Engineer: The target is the HTH CENPB-type domain of human Tigger transposable element-derived protein 7: KRKRTTGAKYGDVDDAVYMWYQQKRSAGVPVRGVELQAAAERFARCFGRTDFKASTGWLFRFRNRHAIGNRK

The starting binder is a nanobody, numbered sequentially along its chain: QVQLQESGGGLVQPGGSLRLSCAASGFTDGIFLMYWVRQAPEKGLEWVSTIMIGPGSTYYKESVKGRFTVSRDNAKNTLYLQMNSLKPEDAAQYYCATLSLDDPFRFEDYRGQGTQVTVSS

Computed backbone of the complex, before any changes:
């Protein structure tokens, strides 16, 4: 069994962005990658994460962690 | 618009307890999380604690973990911060806040006018 801790450092930001994403999707509102990045940076401030950056690398990993498809 | 009003501050001795309240009124649709920040004289704003509306998940600054508890009542319009084992370094003006995320590119915080916590030596 292998265990990875990818994303564990900012689990609070990750949780908040995913919950927000699910709320938008359940309301039928599409969410773009740049919107995920913007939300992540705002949530980071609400958790005191002054060192967080919502890079494109972060976005890629976020989508993989939550099985969010961006193909096609 | 959302209106937030804090109360419950006061003077306590070190080791004492206070319970802060934050009443939210007005347009509260879209509130996704609420949080507490504090500001001591001549210092910047310092994040203290956050609660996510819905799942009820709570998050704390390391120095207050185990001493402070953030919660929300059944009406979900009042946020609380239970502060136990207070230390002189906890003395500050405490603000509750929330964040609008209708447009994630426009950063807009809503914050009350604060309530003062003083810890005497």
């Amino acid at each position: 069994k292998r265990k990875r801790t990818t994303g564990a450092k900012y689990g609070d930001v990750d949780d908040a962005v995913y919950m927000w994403y699910q709320q938008k999707r359940s309301a039928g509102v599409p969410v773009r990658g740049v919107e995920l990045q913007a939300a992540a940076e705002r949530f980071a401030r609400c958790f005191g994460r002054t060192d967080f950056k919502a890079s494109t690398g972060w976005l890629f990993r976020f989508r993989n962690r939550h099985a969010i498809g961006n193909r096609k | 618009q959302v209106q937030l009003q804090e109360s419950g501050g006061g003077l306590v001795q070190p080791g004492g307890s206070l319970r802060l309240s934050c009443a939210a009124s007005g347009f509260t649709d879209g509130i996704f999380l609420m949080y507490w920040v504090r500001q001591a004289p001549e210092k910047g704003l310092e994040w203290v604690s956050t609660i996510m509306i819905g799942p009820g998940s709570t998050y704390y600054k390391e120095s207050v973990k185990g001493r402070f508890t953030v919660s929300r009542d059944n009406a979900k319009n009042t946020l609380y911060l239970q502060m136990n084992s207070l230390k002189p370094e906890d003395a500050a003006q405490y603000y509750c806040a929330t964040l609008s995320l209708d447009d994630p590119f426009r950063f807009e915080d809503y914050r009350g006018q604060g309530t003062q916590v003083t810890v005497s030596s």

Where does it sit?

Analyst: On a mostly helical surface, where the target's M19, W20, F43, C46 and F47 offer nonpolar side chains alongside charged D12 and R42. All structures and binding effects here are predictions, so experiments might show otherwise.

Engineer: How does a mutant with F32->L in CDR1 and P104->M in CDR3 fare?

Analyst: Predicted binding is about the same, so the start remains the working design. Leucine keeps the target's W20 and F43 but loses A16 and M19, and methionine finds no lasting partner. The pose shifts, bringing binder L101 and F105 against target K24, which may compensate.

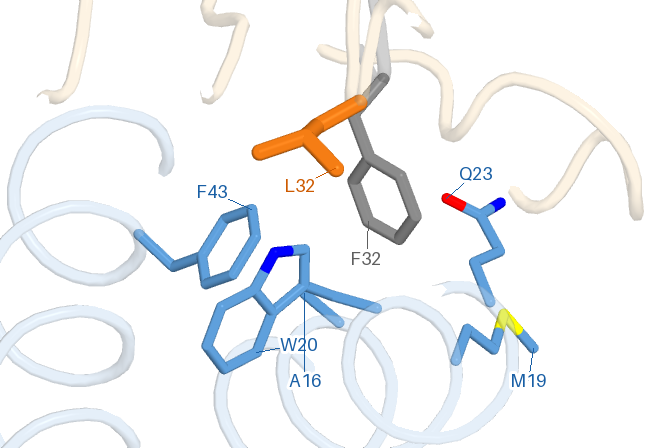
F32->L, with the old side chain gray, the new one orange, and target A16, M19, W20, Q23 and F43 blue. Here and below, any dashes link polar atoms that lie close in one sampled model; a bond that most other predictions lack is treated as absent in the text.

Engineer: What about F32->Y with Y59->V in CDR2?

Analyst: That mutant is predicted to bind worse. Y32 loses phenylalanine's nonpolar contacts, perhaps because its hydroxyl is costly to bury, while V59 still meets target D12 and F47. Either change could be responsible.

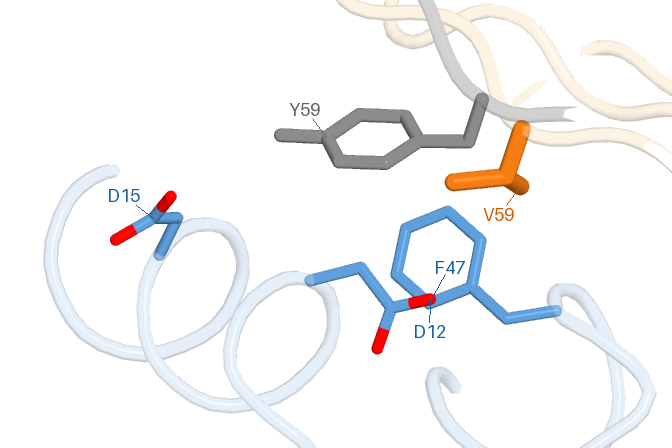
Y59->V beside target D12, D15 and F47.

Engineer: And F32->T with P104->D?

Analyst: The pair is predicted to be neutral. Threonine retains only target F43, and aspartate gives up proline's contacts. A new salt bridge from binder D103 to target K24 may offset those losses.

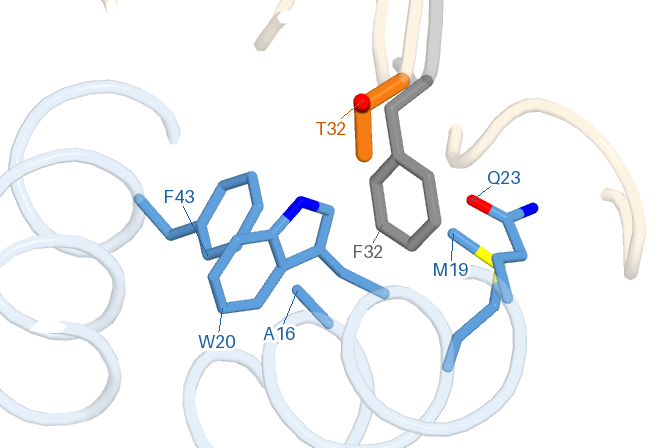
F32->T beside target A16, M19, W20, Q23 and F43.

Engineer: What do P104->E and E108->W, both in CDR3, do?

Analyst: They come out far ahead in the prediction, and both enter the working design. Proline lay against target W20, E35, A38 and A39, whereas glutamate has no stable partner. Position 108, previously free, only grazes target R42. Binder F105 trades target E35 for Q23 and K24, and binder M52 reaches target D15. The loop may settle more favorably, but the contacts hardly explain so large a gain, and neither change can be credited alone.

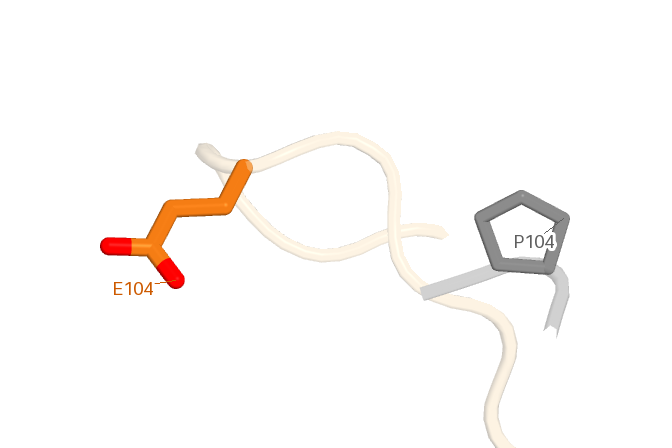
P104->E, with the old binder laid onto the new pose and no target residue near enough to draw.

Engineer: How about M52->L in CDR2?

Analyst: Predicted binding is stronger, and the change is kept. Leucine holds target D15, A16 and M19 but drops F47, and binder L33 leaves target F43 and F47. With contacts lost, the benefit may come from a less flexible side chain fitting against the helix.

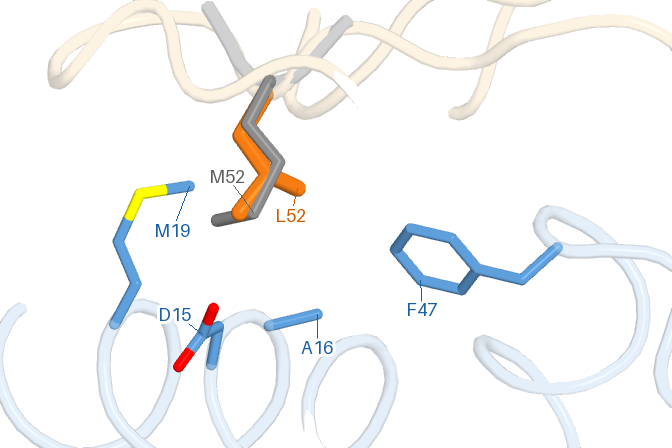
M52->L beside target D15, A16, M19 and F47.

Engineer: And F105->Y in CDR3?

Analyst: It is predicted to bind more weakly. Phenylalanine touched target W20, K24, V29, V31 and E35. Tyrosine moves toward target Q23 and A27, with hydrogen bonds to W20 and the Q23 backbone. Meanwhile, target D15 loses its contact with binder L52 and its hydrogen bond with binder Y59, which may outweigh the new bonds.

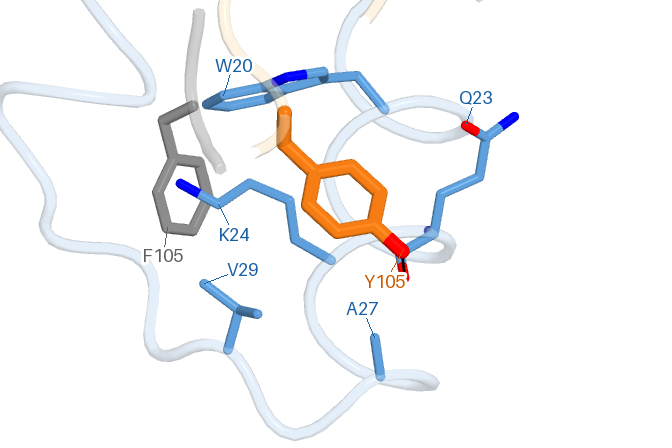
F105->Y near target W20, Q23, K24, A27 and V29, with the old binder laid onto the new pose.

Engineer: What happens with F32->L and F105->G?

Analyst: The prediction is essentially unchanged, so the working design stays. Leucine keeps target M19 and F43 but loses A16, W20 and Q23, while glycine, lacking a side chain, only brushes target K24. The contacts don't explain why removing both rings costs so little.

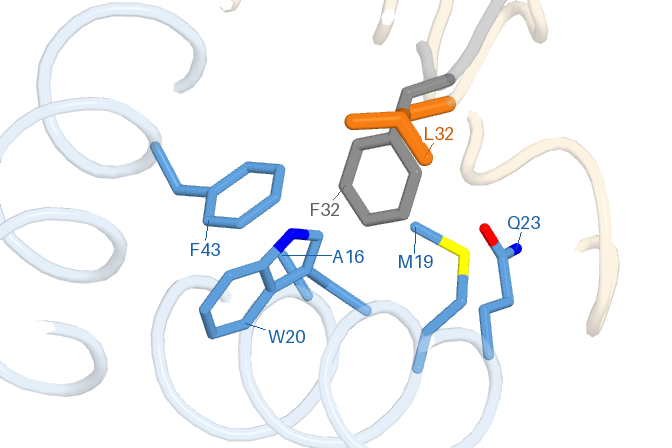
F32->L beside target A16, M19, W20, Q23 and F43.

Engineer: And L99->Y in CDR3 together with F105->Y?

Analyst: This mutant comes out level in the prediction and is not kept. Y99 preserves leucine's contacts with target F43 and C46 and adds a hydrogen bond to R42. Y105 leaves phenylalanine's patch and just skims target R42. Since F105->Y alone falls behind, Y99 may be compensating.

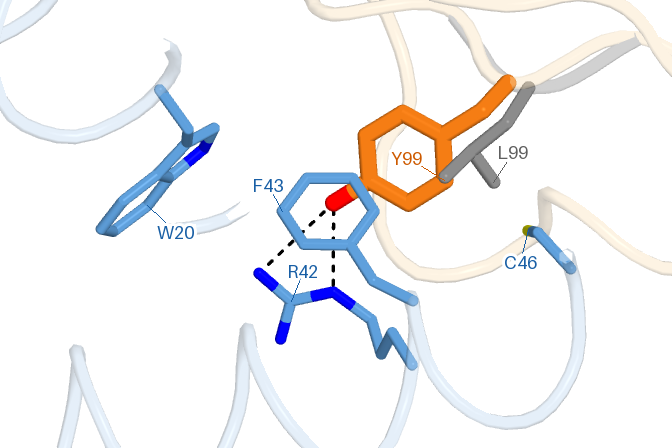
L99->Y beside target W20, R42, F43 and C46.

Engineer: What about T50->M in CDR2 with F105->W?

Analyst: Predicted binding is far weaker. Methionine lacks threonine's hydroxyl, and the hydrogen bond to the target's C46 backbone disappears, as does the one from binder framework residue W47. Tryptophan at 105 lies against target Q23, K24, A27 and V29, leaving W20, V31 and E35. The lost bonds are a plausible cause, though the changes come together.

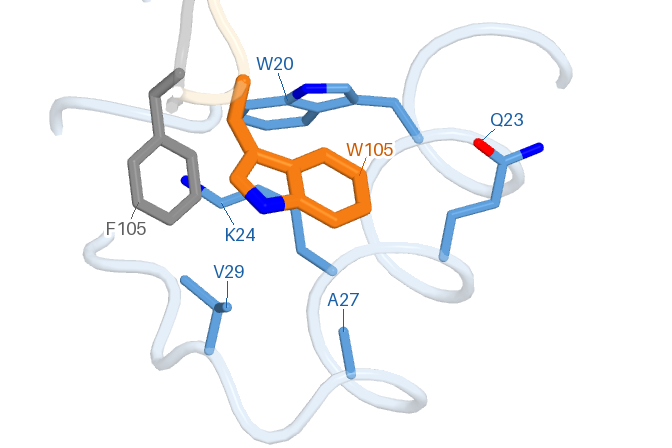
F105->W near target W20, Q23, K24, A27 and V29, with the old binder laid onto the new pose.

Engineer: How does F107->M in CDR3 fare?

Analyst: It is predicted to bind slightly more tightly and joins the working design. Both side chains touch target W20, A39, R42 and F43, so flexible methionine may simply fit that surface a little better.

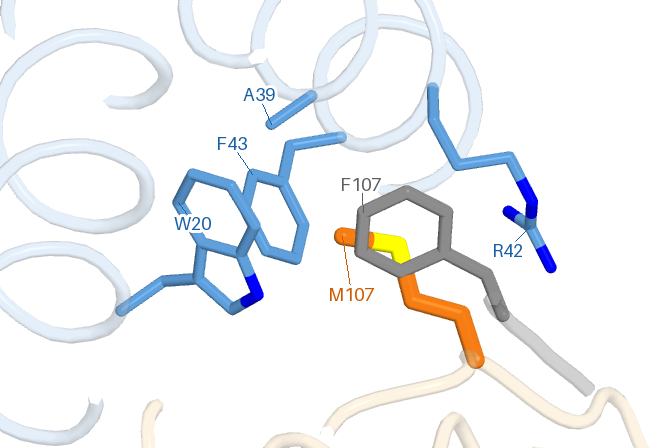
F107->M beside target W20, A39, R42 and F43.

Engineer: And F32->L with M107->L?

Analyst: That comes out far behind in the prediction. L32 loses target A16, W20 and Q23. L107 loses target W20 and A39, despite gaining a backbone hydrogen bond to R42, and binder L101 also leaves W20. Earlier pairs tolerate F32->L, which suggests that branched leucine at 107, or the combination, is the problem.

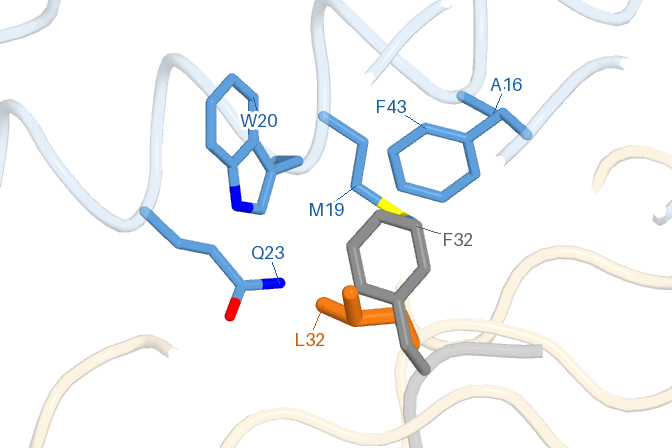
F32->L beside target A16, M19, W20, Q23 and F43.

Engineer: What does Y59->V do alone?

Analyst: It is predicted to be deleterious. Valine still touches target D12 and F47 but cannot supply tyrosine's hydrogen bond to D15, which binder L52 also leaves. Tyrosine's reach and hydroxyl probably both matter.

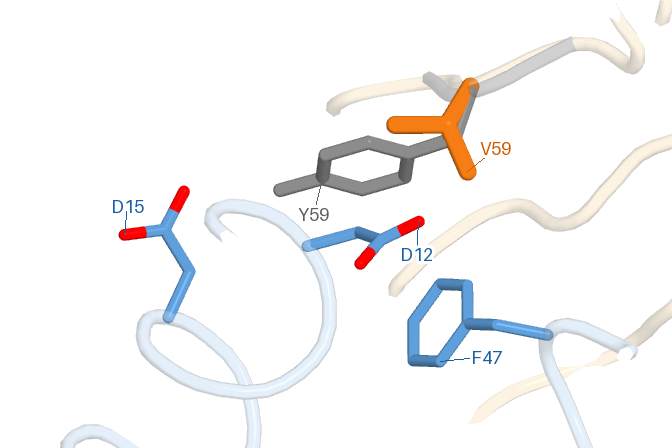
Y59->V beside target D12, D15 and F47.

Engineer: And F105->W alone?

Analyst: Predicted binding hardly moves, so phenylalanine stays. Tryptophan keeps target Q23 and K24 and loses A27. This points to T50->M as the likelier liability in the earlier pair, although the working design now differs at 107.

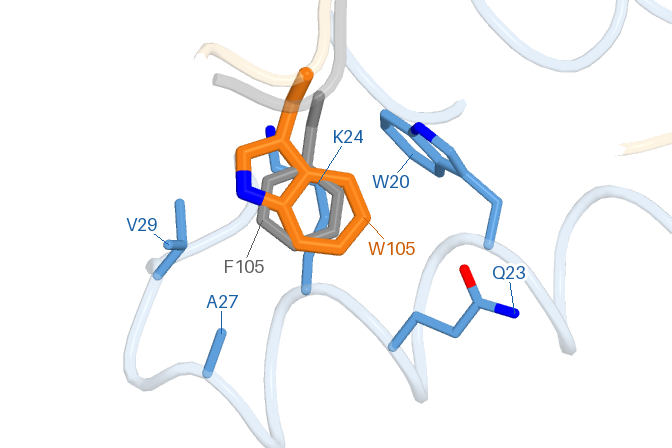
F105->W beside target W20, Q23, K24, A27 and V29.

Engineer: What about D109->S in CDR3?

Analyst: The mutant is predicted to bind far worse. Aspartate forms a salt bridge with target R42, which uncharged serine scarcely reaches. Binder L33 and Y35 also leave target C46, and binder W47 loses its hydrogen bond there, suggesting that the bridge steadies the wider interface.

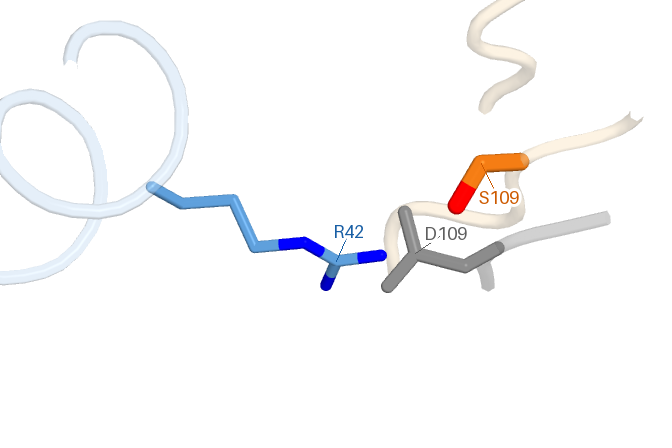
D109->S beside target R42.

Engineer: Which design is best overall?

Analyst: The one carrying M52->L, P104->E, F107->M and E108->W. It has a confidently modelled interface and is predicted to bind far better than the start: QVQLQESGGGLVQPGGSLRLSCAASGFTDGIFLMYWVRQAPEKGLEWVSTILIGPGSTYYKESVKGRFTVSRDNAKNTLYLQMNSLKPEDAAQYYCATLSLDDEFRMWDYRGQGTQVTVSS

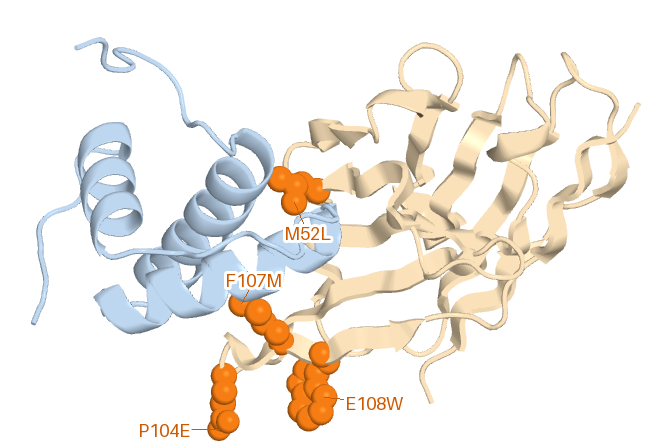
The final complex, with the target pale blue, the binder pale orange, and side chains that differ from the start as orange spheres.

Engineer: What does this target want from a binder?

Analyst: The predictions favor polar anchors around a nonpolar center. Binder D109 supplies a negative charge for target R42, binder T50 and W47 hydrogen-bond to the target's C46 backbone, and binder Y59 reaches target D15. In the center, they favor leucine at 52 against target A16 and M19 and, slightly, methionine at 107 against target W20 and F43. Binder E104 and W108 are favored as a pair, though neither holds a lasting contact in the final complex.

Binder positions 32 and 105 tolerate some substitutions, but no mutant replacing either phenylalanine comes out ahead. The predictions argue against serine at 109, valine at 59 and tyrosine alone at 105, and less certainly, since they appear only in pairs, against methionine at 50 and leucine at 107.